A binder at this site on the DUF7674 domain-containing protein had to satisfy two kinds of chemistry: exposed hydrophobic side chains that needed covering, and charged and polar groups that are costly to bury without hydrogen-bond partners. The starting binder was a nanobody. All structures and outcomes here were computed, and none was verified by measurement.

Target sequence: MNYDQFLNKIKGISLISLSIDKFISEWGDDLPVMLFGEIGKTIVNNLSNFSINECNDIFAYIEEGMLSGEELLKNCIATGLLESMYNSSQKENNWLNINNMLDPLSRQYVDEWINIGE

Starting nanobody: QVQLQESGGGLVQPGGSLRLSCAASGFTFSKYAMYWVRQAPEKGLEWVSTISFNGINKYYKDSVKGRFTVSRDNAKNTLYLQMNSLKPEDAAQYYCATPDYEGDDSFYRGQGTQVTVSS

This is the structural model for those sequences.
């Protein structure tokens, strides 16, 4: 899975597509890691607004990217999206819900990050 | 309040080197990924490099890979970018950046430091 393939998949979710469009309108399309930070923040801030199928798709796409993604995509997911989800979830008080939805590779990255930073 | 201060820019000939620094305060630096971005005249912002919170994972735009090295010193709250074999296309205002998790912005950046590459 490459960067563009991931974006095309996750843009199928309207709330995420709107957030991506707003980011690109403001900052351009040459900030891939920061765009993924915005995606992570959007997921956390709107967690209760996604359908069950949308949530399943979101977290499945994230894990697929961590497992089989190219280097750029893995960086964007790990240091952009996953770290953004953890930090934004502290404000929203929904980390337990997000952690329960994370699949093994994504959860391992965040758990290691939490334990080192703590 | 998040504060980022870049330094170390300057004028250098093609093939030369510069070391950029970014002093960070107002947040727990060791919990945040850090970015280097740049902006050439009449162009948008361009991602250059990412370093994970603990400094273990480092990523680079293809055009700078092998020439630039990102590093961080979490004890000093400082981010670095070592730039070697500089080319005219590297001339830009360079910014360090970090995500804005609590506000409405996508990320914070400093005022930047200018890198000029000319004969």
């Amino acid at each position: 899975m490459n960067y563009d393939q991931f974006l095309n998949k996750i843009k199928g979710i309207s709330l995420i597509s709107l957030s991506i469009d707003k980011f690109i309108s403001e900052w351009g399309d040459d900030l891939p890691v920061m765009l993924f930070g915005e995606i992570g923040k959007t997921i956390v801030n709107n967690l209760s607004n996604f359908s069950i199928n949308e949530c399943n798709d979101i977290f499945a796409y994230i894990e697929e990217g961590m497992l089989s993604g190219e280097e750029l995509l893995k960086n964007c997911i790990a240091t952009g999206l996953l770290e953004s989800m953890y930090n934004s979830s502290q404000k929203e008080n929904n980390w337990l819900n997000i952690n329960n939805m994370l699949d093994p590779l994504s959860r391992q990255y965040v758990d290691e990050w939490i334990n080192i930073g703590e | 309040q998040v504060q980022l201060q870049e330094s170390g820019g300057g004028l250098v000939q093609p093939g030369g080197s510069l070391r950029l620094s970014c002093a960070a305060s107002g947040f727990t630096f060791s919990k945040y990924a850090m970015y280097w971005v740049r902006q050439a005249p009449e162009k948008g912002l361009e991602w250059v490099s990412t370093i994970s919170f603990n400094g273990i994972n480092k990523y680079y735009k293809d055009s700078v890979k092998g020439r630039f090295t990102v590093s961080r010193d979490n004890a000093k709250n400082t981010l670095y970018l070592q730039m070697n074999s500089l080319k005219p296309e590297d001339a830009a205002q360079y910014y360090c950046a970090t995500p804005d998790y609590e506000g409405d912005d996508s990320f914070y950046r400093g005022q930047g430091t200018q890198v000029t590459v000319s004969s």

Numbering is sequential along each chain, not an antibody scheme, and residues are the binder's unless marked as the target's. Initially, framework residues Val37, Leu45 and Trp47 joined Tyr35 and Phe107 over the target's hydrophobic patch around Trp27, Leu31 and Met34.

## Variant 1: A33Q, G55P

The predicted effect of A33Q in CDR1 and G55P in CDR2 was to improve binding. Ala33 had scarcely reached the surface, whereas Gln33 lay against target Glu83 and hydrogen-bonded to the target's Ser84 and Thr79 backbone. A longer polar side chain plausibly suited this spot, although Pro55, without any stable contact, may have helped by stiffening its loop. This became the working design.

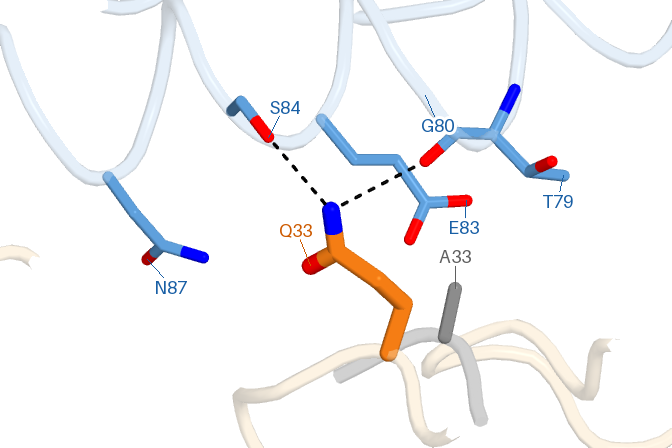
A33Q near target Thr79, Glu83 and Ser84, with the old side chain gray, the new one orange and target residues blue. The close-ups each come from a single predicted structure, whose polar contacts are dashed; only those that persist from model to model count as bonds in the text.

## Variant 2: K31R, F53L

With K31R and F53L included, the binder was expected to outbind the working design. Arg31 kept the backbone hydrogen bond to target Asn87 and added a bond to target Tyr86. Leu53 stayed against target Trp113, trading target Ile116 for packing and a backbone hydrogen bond with target Glu83. Either mutation could explain the gain, and both were carried forward.

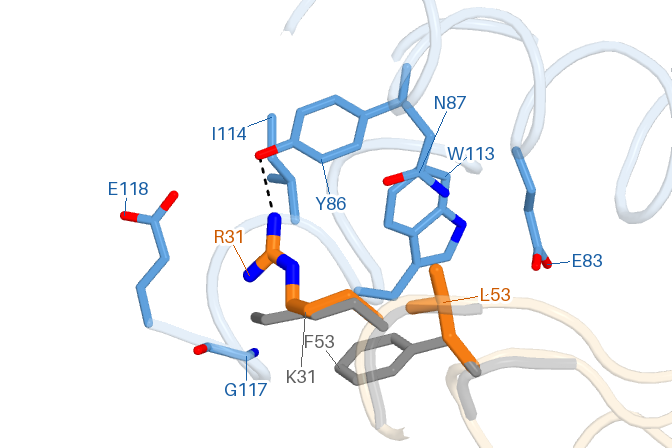
F53L and K31R beside target Glu83, Tyr86, Asn87 and Trp113.

## Variant 3: P99H, E102S

In CDR3, P99H and E102S made the modelled binder bind about as well as before. Pro99 had grazed target Ser84, while His99 rested on target Lys41. Ser102 gave up the salt bridge to target Lys91. Gains and losses may have cancelled, and the working design stood.

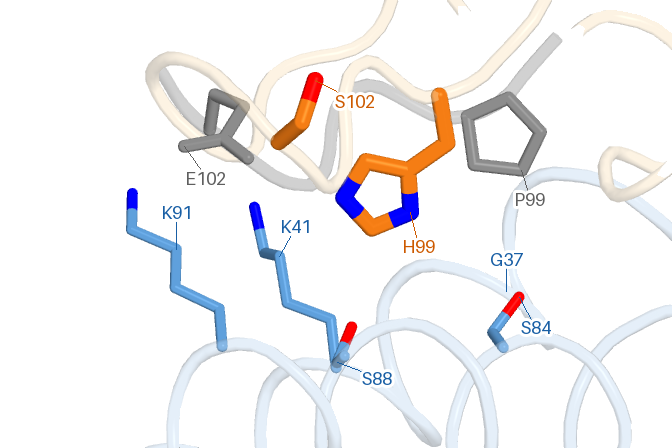
P99H and E102S with target Lys41, Ser84 and Lys91.

## Variant 4: Y101H, E102N

Under Y101H and E102N, predicted affinity moved downward. The smaller ring at 101 lost target Lys41 and switched its hydrogen bond from target Ser84 to target Ser88. Neutral Asn102 still touched target Lys91 but could not pair with its charge. Neither was kept.

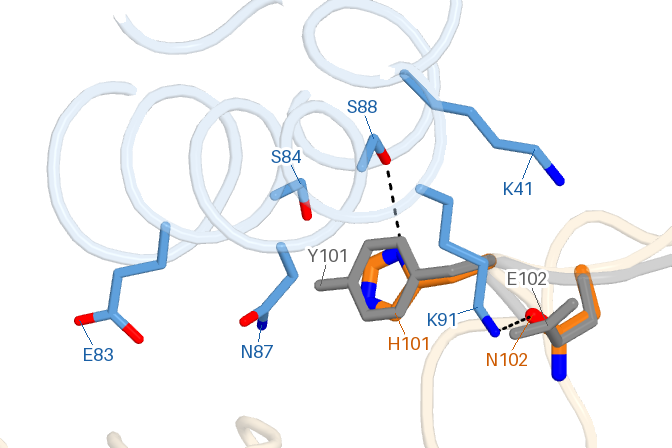
Y101H and E102N among target Lys41, Ser84, Ser88 and Lys91.

## Variant 5: L53F, P99H, E102S

According to the prediction, the L53F, P99H and E102S variant bound much like the working design, which was retained. Phe53 preserved the backbone bond to target Glu83 and contact with target Trp113, but no longer packed against the glutamate. The other mutations behaved as in variant 3, suggesting that position 53 accepted either hydrophobic residue.

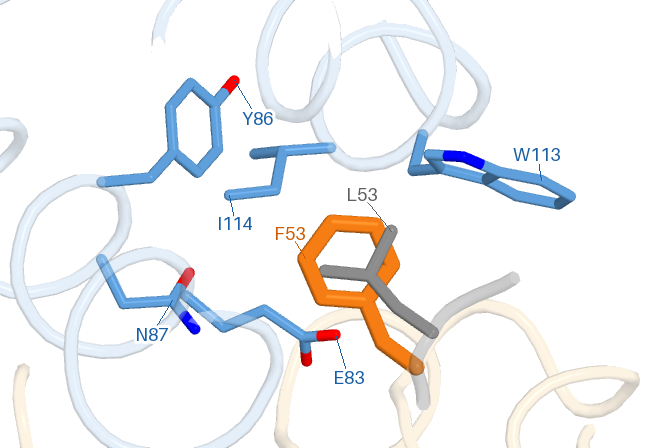
L53F beside target Glu83 and Trp113.

## Variant 6: T50L, D105Y

Grafting T50L and D105Y onto the working design greatly loosened its predicted grip. Residue 50 moved from target Val33 to target Thr79, and Tyr105 gained a backbone bond to target Lys41, but Gln33 lost its bond to target Ser84. Extra bulk may have disturbed the fit, though the contacts did not explain so large a drop.

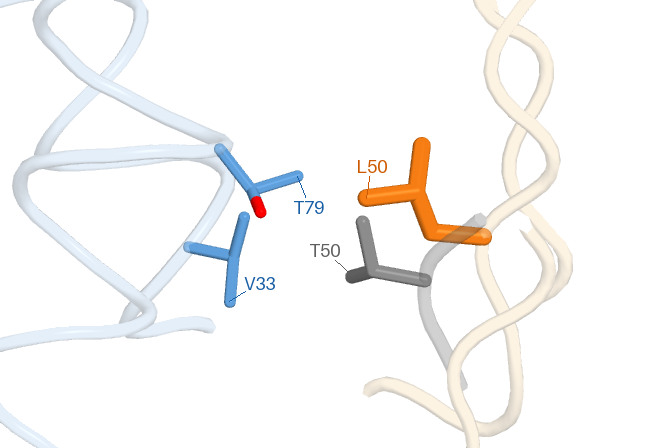
T50L with target Val33 and Thr79.

## Variant 7: R31Q, T50H, S52N

What R31Q, T50H and S52N did to computed binding was reduce it sharply. Gln31 lost hold of the target's Tyr86 and Asn87, and His50 only brushed target Val33. Asn52 bonded to the target's Glu83 and Asn87, but the nanobody shifted and Gln33 lost its hydrogen bonds, so the local gain apparently came at a wider cost.

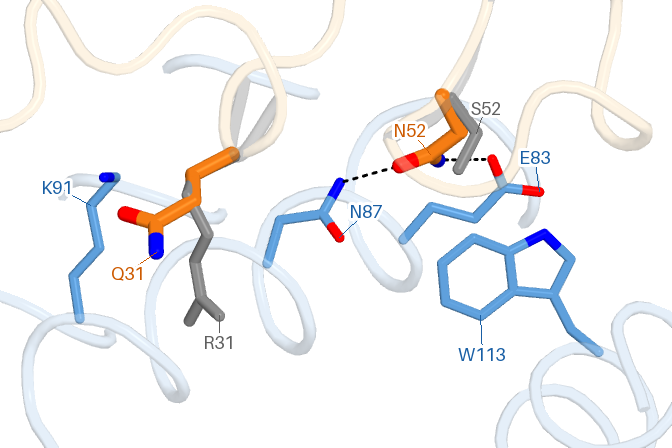
S52N and R31Q near target Glu83, Asn87 and Trp113, with the old binder overlaid on the new pose.

## Variant 8: N57R, F107L

Carrying N57R and F107L, the binder was predicted to underperform the working design. Arg57 settled against target Tyr109, which Asn57 had hardly reached. Leu107 kept the target's Phe23, Trp27 and Met34 but lost its Leu31. Arg31 and Gln33 also lost hydrogen bonds, leaving the cause uncertain.

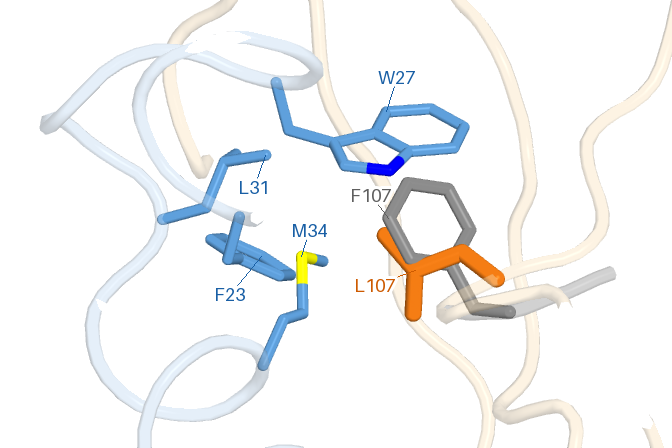
F107L against target Phe23, Trp27, Leu31 and Met34.

## Variant 9: E102D, F107L

E102D and F107L made the nanobody bind worse in the model. The shorter Asp102 kept its charge, yet held target Lys91 through a backbone bond in place of the salt bridge. Leu107 again fell short of target Leu31, and the same CDR1 bonds disappeared.

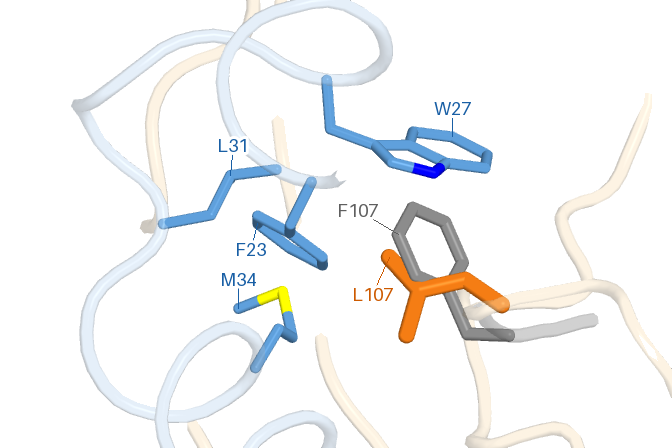
F107L and the surrounding target Phe23, Trp27, Leu31 and Met34.

## Variant 10: Y59I, E102I, S106D

Under Y59I, E102I and S106D, computed affinity hardly moved. Ile59 added contact with target Val33, while Ile102 forfeited the salt bridge. Asp106 replaced a hydrogen bond to target Glu38 with a negative charge near both that residue and target Glu26. New contacts may have offset the poorer electrostatics, and the working design was unchanged.

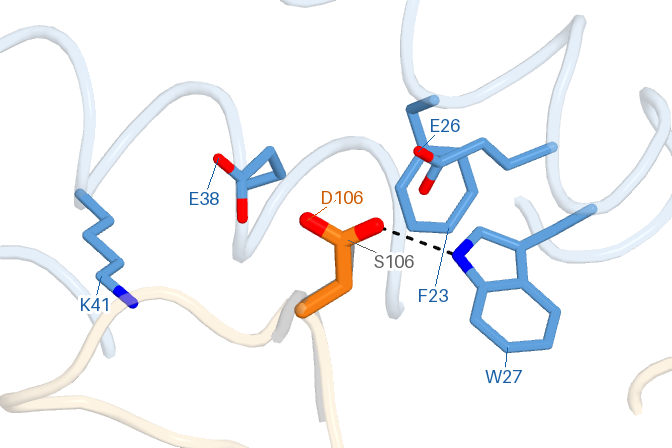
S106D near target Glu26, Trp27, Glu38 and Lys41.

## Variant 11: L53Y, F107L

The L53Y and F107L variant was predicted to bind worse than the working design. Tyr53 hydrogen-bonded to the target backbone at Trp113 and Ile114 but abandoned target Glu83, and Leu107 again missed target Leu31. The new bonds apparently did not repay the losses.

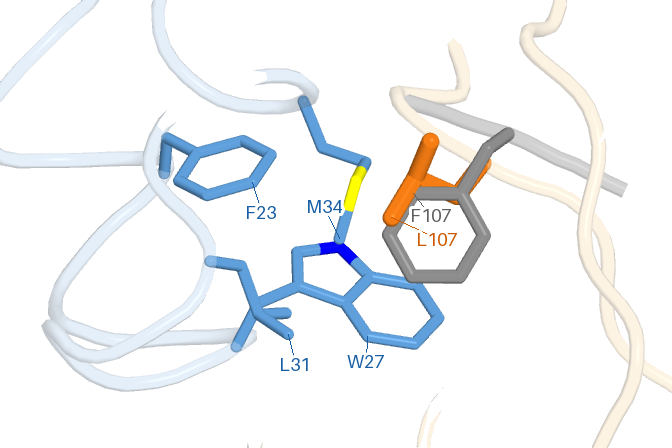
F107L facing target Phe23, Trp27, Leu31 and Met34.

## Variant 12: P99H, D105L, F107L

Adding P99H, D105L and F107L to the working design improved its modelled grip. His99 lay against the target's Met34 and Gly37, a different placement from variants 3 and 5. Leu105 made a backbone bond to target Lys41, which Asp105 had only skimmed. Leu107 still lacked target Leu31, and Ser106 lost its bonds to the target's Trp27 and Glu38.

Better filling at 99 and less negative charge facing an acidic target may have outweighed those losses, but no mutation was tested alone. All three entered the working design.

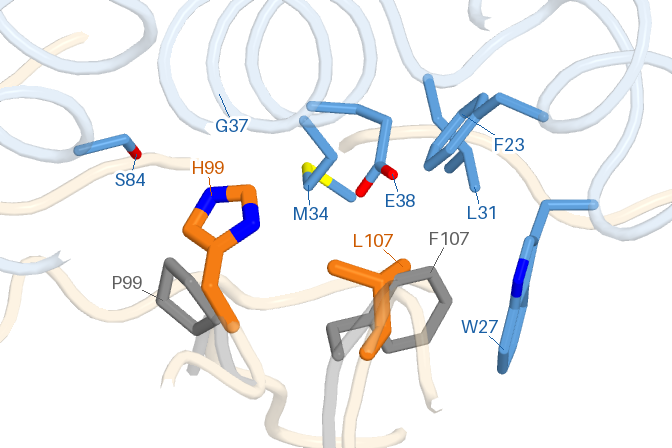
F107L and P99H with target Phe23, Trp27, Met34 and Gly37.

## Variant 13: Y35V, H99I

The computed effect of Y35V and H99I was a large reduction in binding. Val35 kept target Met34 but could not span to target Val33 as tyrosine had. Ile99 touched the same residues as histidine, though without its polar ring. Thinner hydrophobic coverage was one plausible cause, alongside hydrogen bonds lost by Gln33 and Leu53.

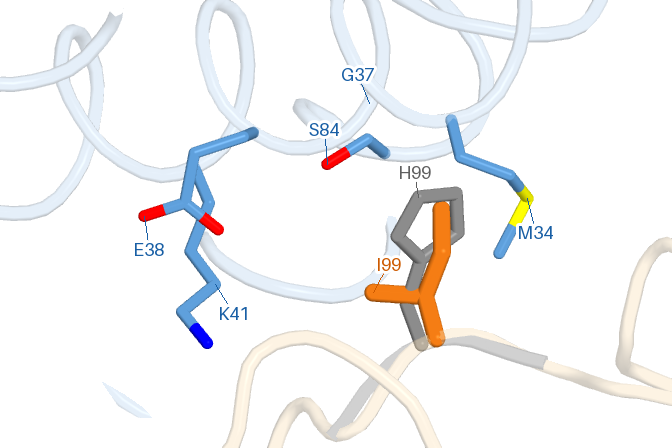
H99I beside target Met34, Gly37 and Glu38.

## Variant 14: Q33R, D100W

With Q33R and D100W, the binder was expected to fall far short of the working design. The model could not place it reliably, so the new contacts were unknown. Gln33 had bonded to the target's Thr79, Gly80 and Ser84, and Asp100 to its Lys41. The larger replacements may not have fitted.

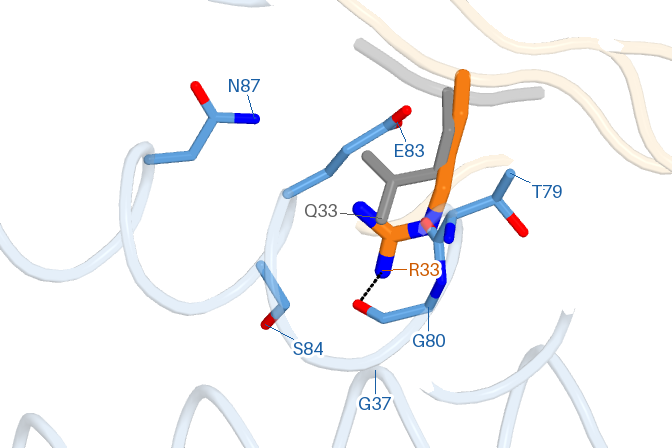
Q33R near target Thr79, Gly80, Glu83 and Ser84.

## Variant 15: S52V, L105Y

S52V and L105Y made predicted binding far worse. Valine lacked the hydroxyl of Ser52, and the bond to target Glu83 vanished. Tyr105 traded a backbone bond for packing across the target's Gly37, Lys41, Ser84 and Asn87 as the nanobody repositioned, possibly competing with Tyr101 for that surface.

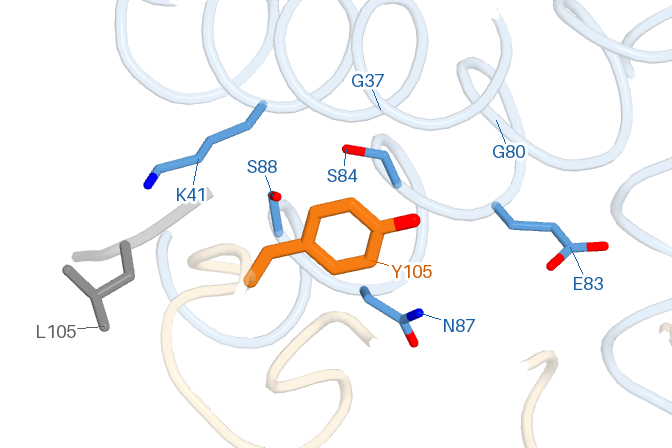
L105Y with target Gly37, Lys41, Ser84 and Asn87, the old binder superimposed on the new pose.

## Variant 16: Y35N, S106W, L107F

Under Y35N, S106W and L107F, modelled affinity fell. Trp106 spread from target Phe23 over neighbouring residues, and Phe107 recovered target Leu31. However, Asn35 lost target Val33 and put a polar amide against target Met34, while Gln33 and Leu53 lost hydrogen bonds. Broader CDR3 contact seemingly could not compensate.

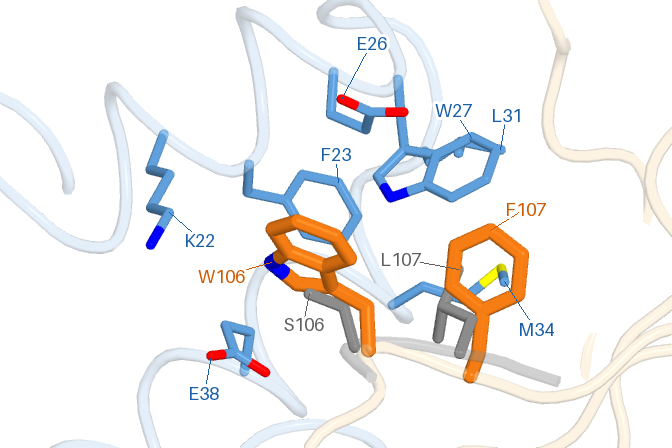
S106W and L107F against target Phe23, Trp27, Leu31 and Glu38.

## Variant 17: R31P, H99T

According to the prediction, the R31P and H99T variant bound far worse than the working design. Pro31 retained the backbone bond to target Asn87, but the smaller Thr99 left the target's Met34 and Gly37. Lost filling at 99, a constrained CDR1 or the missing positive charge could each have contributed.

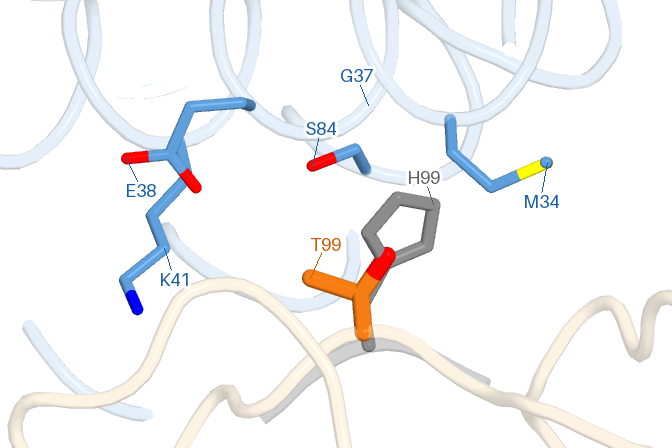
H99T near target Met34, Gly37 and Lys41.

## Variant 18: T50I, S106Y, L107D

Grafting on T50I, S106Y and L107D severely weakened the predicted grip, and no dependable arrangement emerged. Leu107 had faced the target's Phe23, Trp27 and Met34, where burying a carboxylate would probably be costly. Enlarging Thr50 and Ser106 may have added crowding.

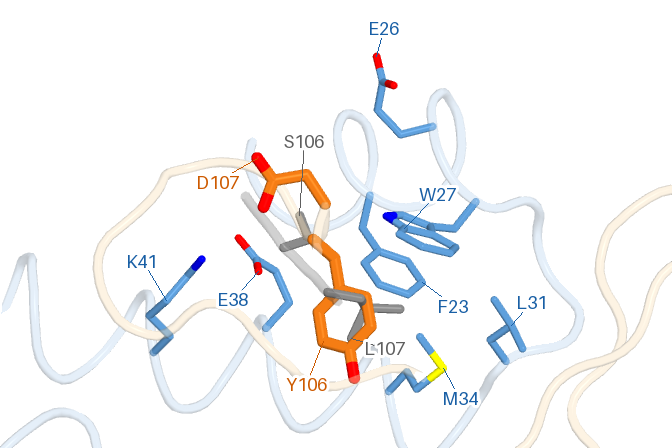
S106Y and L107D with target Phe23, Trp27, Met34 and Glu38.

## Variant 19: Y35M, Y101D

What Y35M and Y101D did to predicted binding was cut it drastically, leaving the bound geometry uncertain. Tyr35 had covered the target's Val33 and Met34, and Tyr101 its Lys41, Ser84, Asn87 and Ser88. Removing both rings probably weakened the hydrophobic and polar sides together.

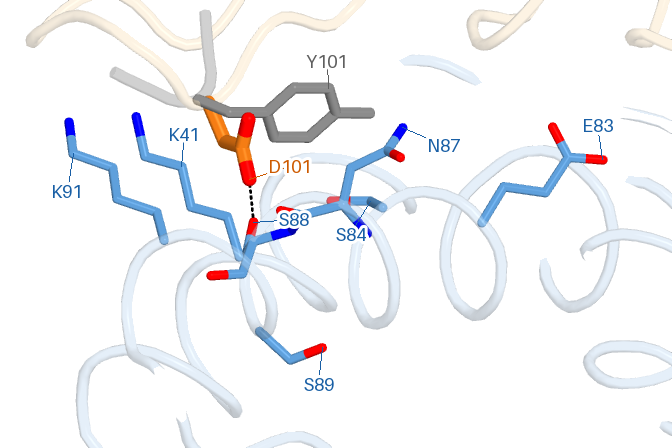
Y101D among target Lys41, Ser84, Asn87 and Ser88.

## What the predictions favor

The best design was variant 12, predicted to bind far better than the start. It carried K31R, A33Q, F53L, G55P, P99H, D105L and F107L.

Final sequence: QVQLQESGGGLVQPGGSLRLSCAASGFTFSRYQMYWVRQAPEKGLEWVSTISLNPINKYYKDSVKGRFTVSRDNAKNTLYLQMNSLKPEDAAQYYCATHDYEGDLSLYRGQGTQVTVSS

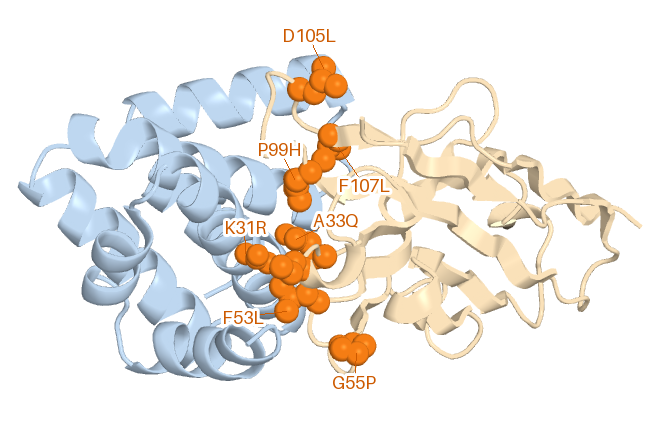
The final complex, with the target pale blue, the binder pale orange and side chains that differ from the start as orange spheres.

Because mutations always came in groups, the preferences at single positions are inferences. Over the target's Phe23, Trp27, Leu31, Val33 and Met34, the predictions favor hydrophobic cover from Tyr35, leucine or phenylalanine at 107, and the unvaried Val37, Leu45 and Trp47. Histidine at 99 extended that cover when accompanied by Leu105 and Leu107.

Along the target helix from Thr79 to Lys91, they favor well-sized hydrogen-bonding side chains: glutamine at 33, serine at 52 and tyrosine at 101, supported by Arg31 and a hydrophobic residue at 53 against target Trp113. Target Lys41 was held largely by the CDR3 backbone.

They disfavor extra bulk at 50, tyrosine at 105, loss of the tyrosines at 35 or 101, and a charge at 107. Added contacts seldom helped when the existing hydrogen bonds around the target's Glu83 and Ser84 gave way.